# A nanobody against an SCP2 sterol-binding domain-containing protein

The target is a bacterial SCP2 sterol-binding domain-containing protein.

Target sequence: MAEGELSPQEIMDRIPAAFQPEKAQGVTAIFQWDISGPTGGHWYVEIKDGTCEVHDGDAASPNITLTLGDENFVKLLSGRLDGTMAFMTGKLKIKGDMGLAMKLQQLFRISA

Starting nanobody, numbered sequentially from its first residue: QVQLQESGGGLVQPGGSLRLSCSASGSISSISILGWYRQALGKQRELVANINSDGDTDYIDSVKGRFTISRDNAKNMVYLQMNSLKPEDTAVYFCNAKPRGEIGFGDEYDYWGQGTQVTVSS

The predicted pose of the binder on its target:
């Protein structure tokens, strides 16, 4: 990881603060993130009733599972990797509700 | 806000080359991903290539090895060098910019050029 770049754990710690409740009206979803690589791990992000919680491990019934390497995860969440291109080129694998993947842009705002 | 203008399109024989240029009216240094899309007659617009602020590039399989994207932040320019052109590359090519801080798969906040026609004669 480059100096000053957030690790996957640090990104996950910041997810609740990046959440935009005003953009999540009517959204109930569990996003499973399976991140490979030396700084990877498994986390799930639960959105319900305008709240957002991040948990370690595997959800019992995620609505969508996103699988990618730790370096690509950091790029995706920092806006340096386009999700559509990553999916088309195989860097990102998606299982489940693809419509939820499209909502990530509105649900979360990356701070500079 | 950023305004994008493409140039360099035209008519070319199969096997030929073209270099598309995209000039921006504002700084592109704050734009995390710049790219090129294309739309053939009667088809949906499709992603072709993109380049991020670190210089990382990605291409769809059908153009890989033939097309090269580059950016010049000092000149606010994005380029697409297209070699070994085929009739199936015929399309309107659009320059695209994704603003900083956007996650995921949407293009709702993207900036688009007006397009430049590339025609590869059969």
């Amino acid at each position: 990881m480059a100096e000053g770049e957030l690790s996957p754990q640090e990104i996950m710690d910041r997810i609740p603060a990046a959440f935009q409740p005003e953009k999540a009206q009517g959204v109930t979803a569990i996003f499973q993130w399976d991140i490979s690589g030396p700084t990877g791990g498994h986390w799930y992000v639960e959105i319900k009733d305008g709240t957002c919680e991040v948990h370690d491990g595997d959800a019992a019934s995620p609505n969508i599972t996103l699988t990618l390497g730790d370096e690509n995860f950091v790029k995706l969440l920092s806006g340096r990797l386009d999700g559509t291109m990553a999916f088309m080129t195989g860097k990102l694998k998606i299982k489940g509700d693809m419509g939820l993947a499209m909502k990530l842009q509105q649900l979360f705002r990356i701070s500079a | 806000q950023v305004q994008l203008q493409e140039s360099g399109g035209g008519l070319v024989q199969p096997g030929g080359s073209l270099r598309l240029s995209c000039s921006a009216s504002g700084s592109i240094s704050s734009i995390s991903i710049l790219g090129w899309y294309r739309q053939a007659l009667g088809k949906q617009r499709e992603l072709v290539a993109n380049i991020n602020s670190d210089g990382d590039t990605d291409y769809i399989d059908s153009v890989k090895g033939r097309f090269t994207i580059s950016r010049d932040n000092a000149k606010n320019m994005v380029y697409l060098q297209m070699n070994s052109l085929k009739p199936e590359d015929t399309a309107v090519y659009f320059c695209n910019a994704k603003p900083r801080g956007e996650i995921g798969f949407g293009d709702e906040y993207d900036y688009w050029g007006q397009g430049t026609q590339v025609t590869v004669s059969s």

Every structure and every binding outcome on this page is computed; none of these nanobodies has been made or tested in a laboratory.

## Round 1: E102->R

Binder residue E102 sits in CDR3, where its side chain hydrogen-bonds to Q105 of the target. The mutation swaps its negative charge for a longer, positively charged side chain.

The change is expected to enhance affinity, and R102 joins the working design. The arginine side chain now hydrogen-bonds to the backbone of Q105 and lies against Q105 and R109. Nearby, I103 gains contact with L104, and the backbone of F105 hydrogen-bonds to Q105. The longer side chain probably helps by covering more of the target, enough to outweigh its closeness to the like-charged R109.

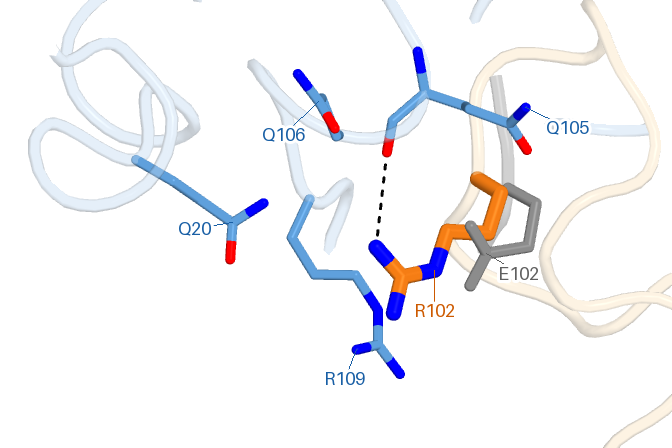
Close-up of E102->R, with the old side chain in gray, the new one in orange and target residues Q20, Q105, Q106 and R109 in blue. Throughout, dashed lines are the polar contacts of just the one model drawn; the discussion ignores those that don't recur across predictions.

## Round 2: D54->R and F105->W

D54, in CDR2, forms a salt bridge with target R80. F105, in CDR3, is buried among L76, G83, L92, I94, A101, M102 and L104. One mutation reverses a charge; the other enlarges an aromatic ring.

The pair is predicted to bind worse, so neither mutation is kept. R54 finds a new salt bridge with target E5 but now rests against R80, which carries the same charge. W105 keeps most of the hydrophobic contacts, trading L104 for L66. The likelier problem is the two positive charges brought together at R80, though the round does not separate the mutations.

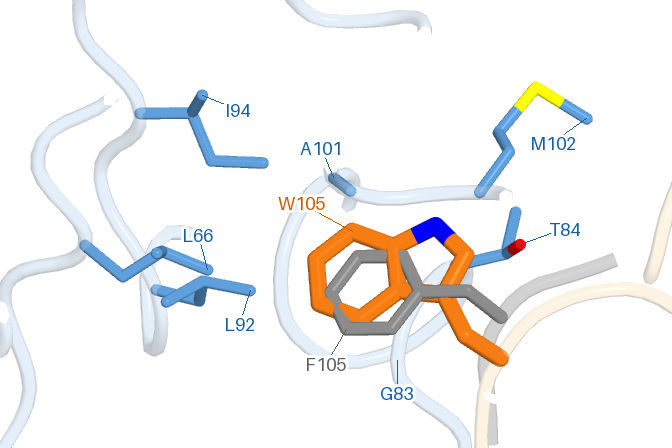
Close-up of F105->W with target residues L66, G83, T84, L92, I94, A101 and M102.

## Round 3: D56->E and R102->E

D56, in CDR2, makes a salt bridge with target K75. R102 holds the backbone of Q105 through its side chain and covers Q105 and R109. The first mutation lengthens an acid by one carbon; the second restores the starting residue at 102.

Predicted affinity is lower, and the working design keeps D56 and R102. E56 preserves the bridge to K75, while E102 leans on Q105 and gains a salt bridge with R109. On paper that looks like a fair exchange, so the contacts do not explain the drop.

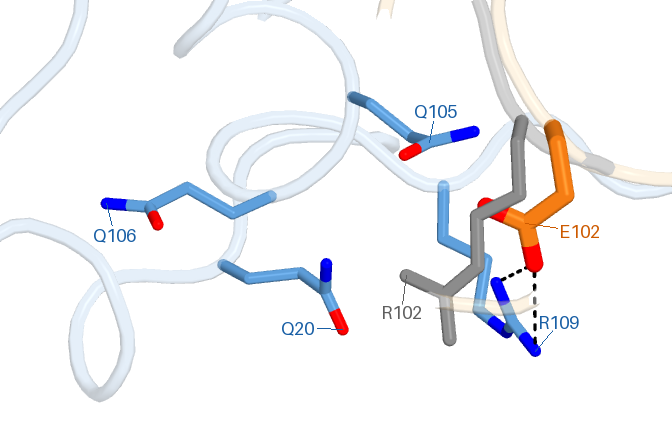
Close-up of R102->E with target residues Q20, Q105, Q106 and R109.

## Round 4: R100->Q and F105->T

R100, in CDR3, has only a marginal contact with target R109. F105 fills the hydrophobic patch described in round 2. Here glutamine removes a charge at 100, and threonine replaces a large aromatic ring at 105.

The modelled interface deteriorates, and both mutations are dropped. T105 keeps a backbone-to-backbone hydrogen bond with A101 but loses the hydrophobic packing. Q100 grazes G79 and I110. Elsewhere, L47 and N50 pick up contacts with T84 and M85, while S32 loses its hydrogen bond to the backbone of G79. Threonine is probably too small and too polar to replace phenylalanine here.

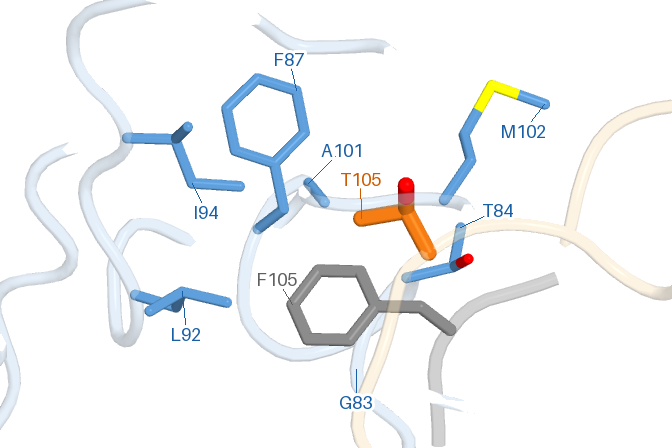
Close-up of F105->T with target residues G83, T84, F87, L92, I94, A101 and M102.

## Round 5: D58->W, R100->Q and Y109->T

D58, at the end of CDR2, touches M85 and forms a salt bridge with target K91. R100 is again the marginal neighbor of R109, and Y109, late in CDR3, lies against Q105. The three mutations remove two charges and two-thirds of a large aromatic side chain.

The combination is strongly disfavored by the calculation, and the working design is unchanged. W58 rests on L81 and M85 but cannot pair with K91. Q100 has no lasting contact, and T109 only brushes Q105. Losing the negative charge opposite K91 is a plausible cause, although three mutations share the result.

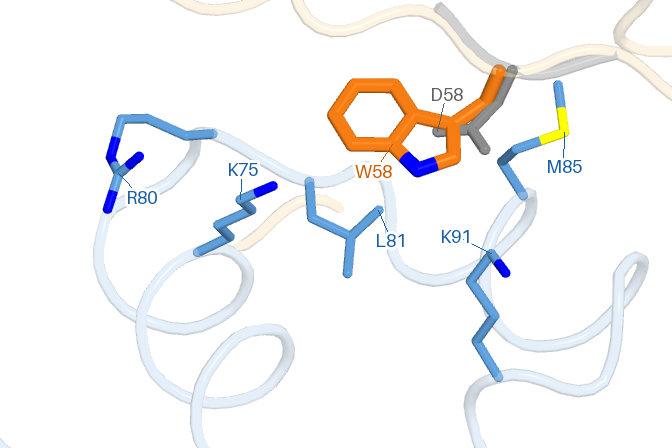
Close-up of D58->W with target residues K75, R80, L81, M85 and K91.

## Round 6: R102->P, G106->D and E108->T

All three positions are in CDR3. R102 has the contacts with Q105 and R109 gained in round 1. G106 lies at the edge of T84, M102 and Q105, and E108 at the edge of Q105 and Q106.

Predicted affinity is much lower, and none of the three is adopted. P102 has only slight contact with L76, G79 and Q105, D106 is still peripheral, and T108 touches nothing consistently. The backbone pairing between G101 and I110 also disappears, as does the contact of I103 with F108. Proline, short and uncharged, probably cannot cover the surface that arginine does, but the other two mutations may contribute.

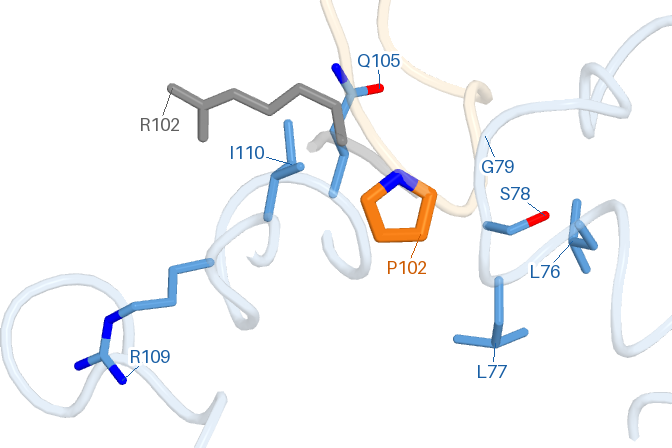
Close-up of R102->P with target residues L76, L77, S78, G79, Q105, R109 and I110.

## Round 7: D54->M and E108->N

D54 holds its salt bridge with target R80, while E108 has light contact with Q105 and Q106. Both mutations replace an acid with an uncharged side chain.

The calculation sees essentially no difference, and the working design stays as it is. M54 has only slight contact with R80, and N108 stays near Q105. The backbone of G106 gains a hydrogen bond to Q105, which may offset part of the lost charge pairing. The exposed bridge to R80 therefore seems less decisive than its chemistry suggests, at least in this pairing.

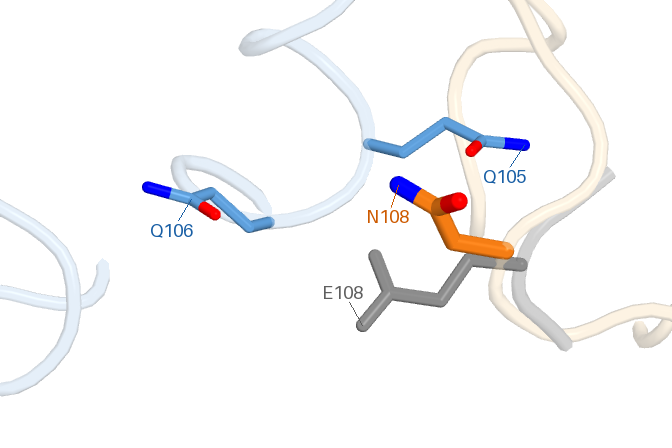
Close-up of E108->N with target residues Q105 and Q106.

## Round 8: I33->Q, D58->M and Y109->Q

I33, in CDR1, covers R80, L81 and D82 of the target. D58 pairs with K91 and touches M85, and Y109 lies on Q105. The mutations make 33 polar, 58 neutral and hydrophobic, and 109 smaller and non-aromatic.

This triple is predicted to bind far worse, and it is set aside. The model does not settle on a trustworthy placement for the complex, so the new side chains have no contacts worth reading. One reasonable suspect is the missing negative charge opposite K91, but nothing here isolates it from the polar residue at 33.

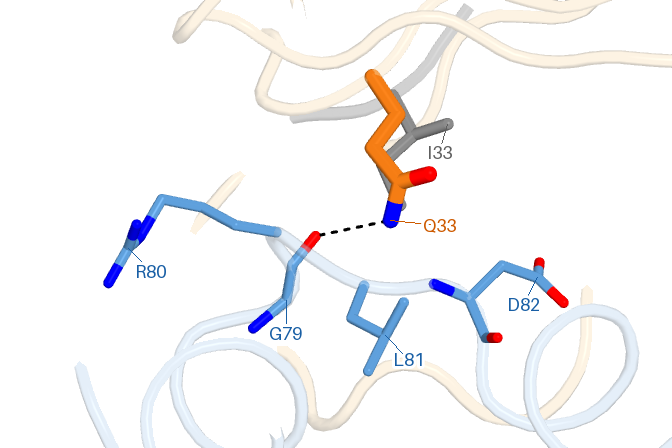
Close-up of I33->Q with target residues G79, R80, L81 and D82.

## Round 9: D56->L and F105->L

D56 bridges to K75, and F105 occupies its hydrophobic patch, with its backbone hydrogen-bonded to Q105. Leucine replaces both, removing a charge at one site and an aromatic ring at the other.

Predicted affinity is about level with that of the working design, which is retained. L56 has little left to do near K75. L105 packs against G83, F87 and I94 and pairs with the backbone of A101. I103 and G106 gain backbone hydrogen bonds to Q105 and T84, while G104 loses its own with G83. Leucine is probably tolerated at 105 because it is still sizable and fully hydrophobic.

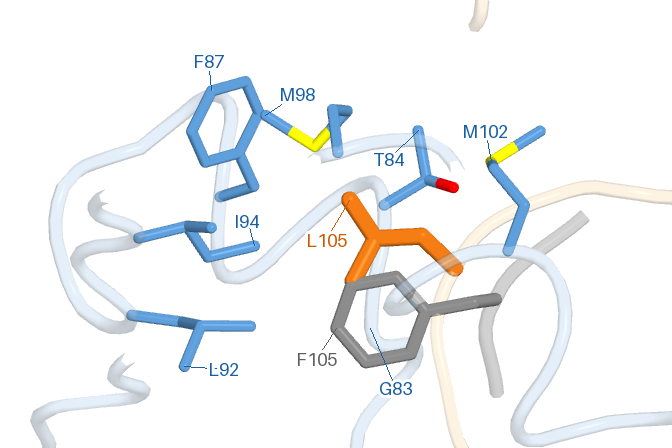
Close-up of F105->L with target residues G83, T84, F87, L92, I94, M98 and M102.

## Round 10: D58->L, F105->D and Y109->I

D58 again faces K91 and M85, F105 is buried in the hydrophobic patch, and Y109 covers Q105. The mutations take a charge away from 58, put one in at 105, and replace the tyrosine with an aliphatic side chain.

The modelled interface deteriorates severely, and the working design stands. No dependable placement emerges, so no new contacts can be described. A charged aspartate is a poor match for a patch lined with L92, I94 and M102, which probably accounts for some of the loss; the change at 58 may add to it.

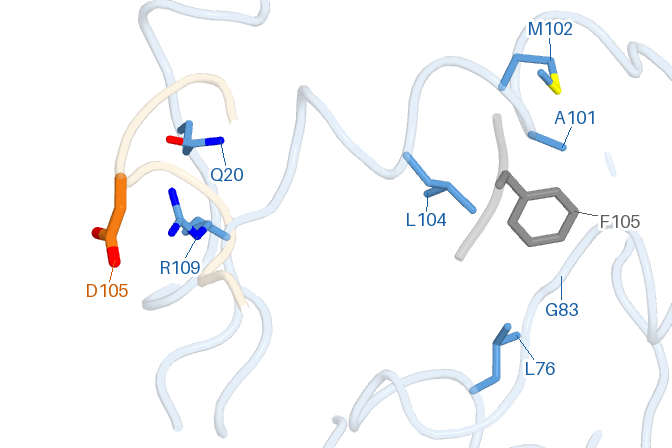
Close-up of F105->D, laid onto the earlier design's pose, with target residues Q20, L76, G83, A101, M102, L104 and R109.

## Round 11: G104->L and D107->N

G104, in CDR3, pairs with the backbone of target G83 but has no side chain to offer. D107 makes slight contact with Q105. The mutations add a hydrophobic side chain at 104 and remove a charge at 107.

The pair is favored by the calculation, and the working design now carries L104 and N107 alongside R102. L104 keeps the backbone pairing and adds contact with G79, while N107 is as peripheral as before. G106 gains a backbone hydrogen bond to T84, and R102 moves off R109. The added hydrophobic surface at 104 is the likelier source of the gain, though N107 arrives with it.

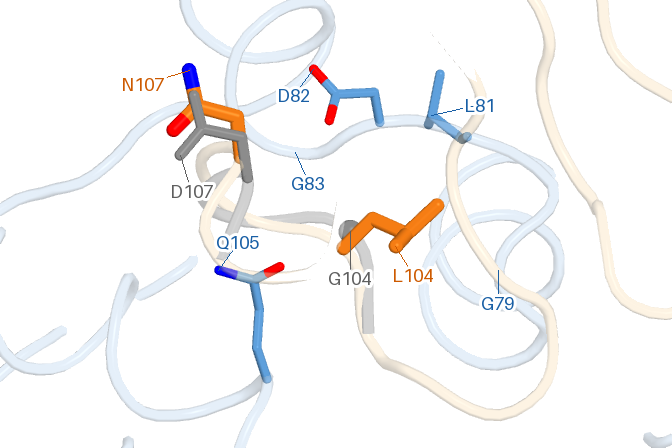
Close-up of G104->L and D107->N with target residues G79, L81, D82, G83 and Q105.

## Round 12: D58->F, G106->R and E108->D

D58 keeps its bridge to K91 and its contact with M85. The backbone of G106 hydrogen-bonds to T84, and E108 skirts Q105. The mutations bring an aromatic ring, a long positive side chain and a shortened acid.

A large loss of affinity is predicted, and all three are rejected. The model again finds no reliable arrangement, leaving no contacts to interpret. Phenylalanine cannot supply the negative charge that K91 had, which may matter, but a bulky arginine in place of glycine is an equally open suspect.

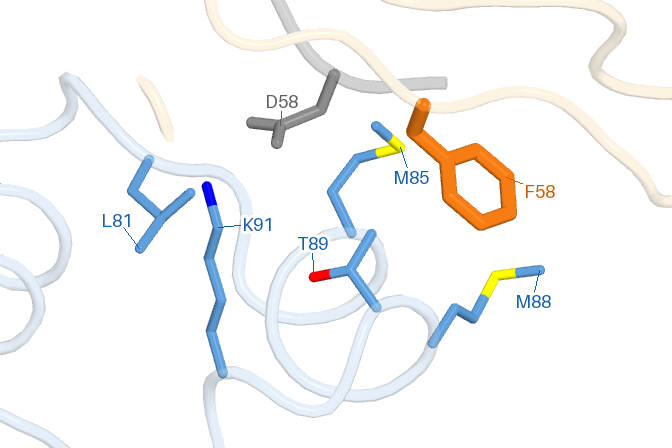
Close-up of D58->F with target residues L81, M85, M88, T89 and K91.

## Round 13: L104->I

L104 lies against G79 and keeps the backbone pairing with G83. This single mutation exchanges one aliphatic side chain for another of the same size.

It leaves predicted affinity practically unchanged, and L104 stays. I104 holds both contacts and also reaches D82, while F105 loses touch with L76. The near-identical size and hydrophobicity of the two residues probably explain the flat result.

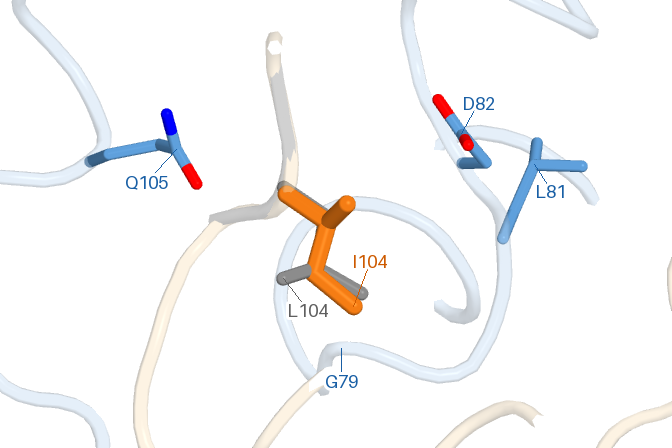
Close-up of L104->I with target residues G79, L81, D82 and Q105.

## Round 14: D56->E, L104->V and Y109->G

D56 bridges to K75, L104 covers G79 while pairing with G83, and Y109 lies on Q105. The mutations lengthen the acid, trim the aliphatic side chain and remove the tyrosine side chain entirely.

The triple is predicted to bind better, and E56, V104 and G109 all enter the working design. E56 keeps its salt bridge, V104 touches both G79 and D82, and G109 makes no lasting contact. I60 reaches M88, and the backbone of E108 hydrogen-bonds to Q105, while R102 gives up its hydrogen bond but still covers Q105. The contacts do not show which mutation matters most; Y109, at least, appears dispensable.

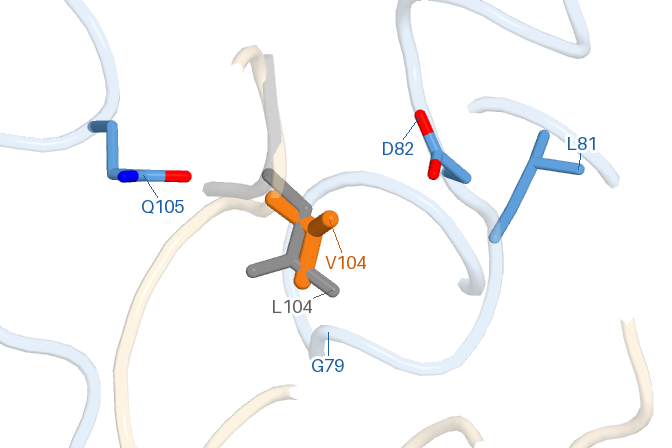
Close-up of L104->V with target residues G79, L81, D82 and Q105.

## Round 15: I103->P and F105->V

I103, at the center of CDR3, packs among L76, L77, L104, F108 and I110. F105 sits beside it against G83, L92, I94, A101 and M102. Both mutations shrink a hydrophobic side chain.

Predicted affinity falls sharply, and the working design is kept. P103 retains only L77, and V105 merely skims G83, T84, A101 and M102. V104 also loses G79 and D82, and G101 its backbone pairing with I110. Too little hydrophobic bulk is the probable reason, shared between the two positions.

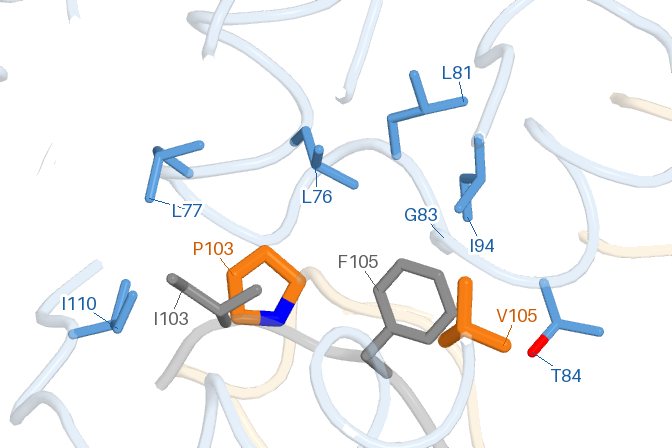
Close-up of F105->V and I103->P with target residues L76, L77, L81, G83, T84, I94 and I110.

## Round 16: D54->S and F105->Y

D54 still bridges to R80, and F105 still fills the hydrophobic patch. Serine shortens and neutralizes the first; tyrosine adds a hydroxyl group to the second.

The pair is heavily disfavored by the calculation, and neither mutation is taken up. S54 makes no lasting contact. Y105 holds G83, I94, A101 and M102, exchanges L92 for T84, and keeps its backbone hydrogen bond to Q105. The polar hydroxyl may sit badly among hydrophobic residues, but the contacts alone do not account for so large a drop.

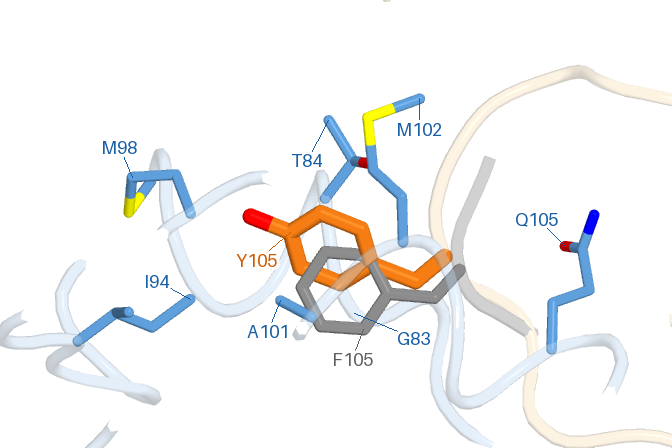
Close-up of F105->Y with target residues G83, T84, I94, M98, A101, M102 and Q105.

## Round 17: I33->N, R102->N and F105->W

I33 covers L81 and D82, R102 covers Q105, and F105 fills its patch. Two mutations put in a short polar side chain, and the third enlarges the ring.

The set is expected to reduce affinity greatly, and the working design remains as it was. N33 hydrogen-bonds to the backbone of G79 but leaves L81 and D82. N102 gains hydrogen bonds with G79 and the backbone of I110, and W105 touches more residues than F105 did. Against that, K98 loses its salt bridge with D82, and G101 its pairing with I110. Exchanging hydrophobic contact at 33 for polar contact may be part of the cause.

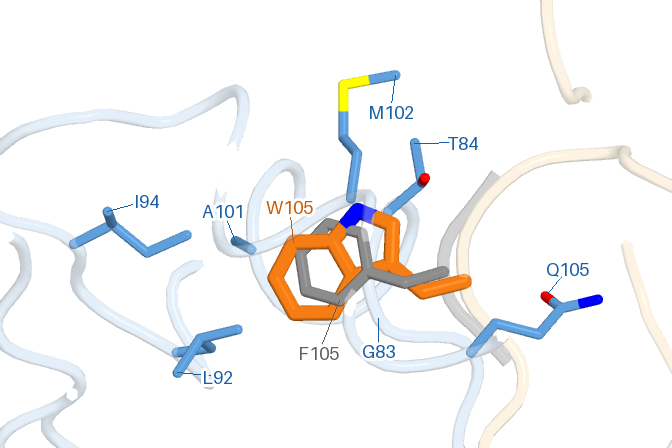
Close-up of F105->W with target residues G83, T84, L92, I94, A101, M102 and Q105.

## The final design

The best design overall is the one reached in round 14. It differs from the start by D56->E, E102->R, G104->V, D107->N and Y109->G, and its predicted affinity is far higher than the starting nanobody's.

Final design: QVQLQESGGGLVQPGGSLRLSCSASGSISSISILGWYRQALGKQRELVANINSDGETDYIDSVKGRFTISRDNAKNMVYLQMNSLKPEDTAVYFCNAKPRGRIVFGNEGDYWGQGTQVTVSS

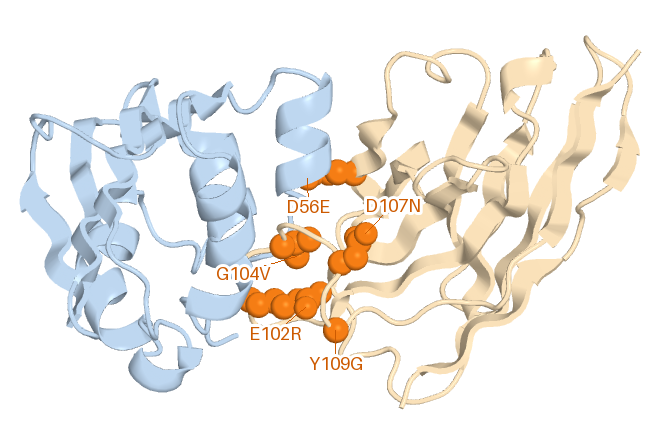
The whole final complex, with the target in pale blue, the binder in pale orange and the side chains that differ from the start as orange spheres.

## What this target wants from a binder

The predictions favor a hydrophobic center in CDR3. Position 105 wants a large, purely hydrophobic side chain against G83, L92, I94, A101 and M102. Phenylalanine serves best, leucine holds level in its one trial, and threonine, valine, aspartate, tyrosine and tryptophan all appear in losing combinations. Isoleucine at 103 fills the neighboring patch, and its only replacement, proline, falls in a losing pair. Position 104 favors a modest aliphatic residue over glycine, with leucine and isoleucine interchangeable.

Around that center, charge matters. Aspartate at 58 faces K91, and all four uncharged, hydrophobic replacements land in far weaker combinations, so it is best left alone, even though none was tried by itself. An acid at 56 suits K75, but its loss is tolerated in one pairing. The bridge from D54 to R80 also looks negotiable, although a positive charge there is a risk. K98 pairs with D82 and was never varied.

Arginine at 102 is the clearest single gain; glutamate, proline and asparagine all appear in weaker sets. Isoleucine at 33 is worth keeping, since both polar replacements accompany large predicted losses. Tyrosine at 109 can apparently go. What to avoid, then, is polarity or charge at 105, lost bulk at 103, and a neutral residue at 58.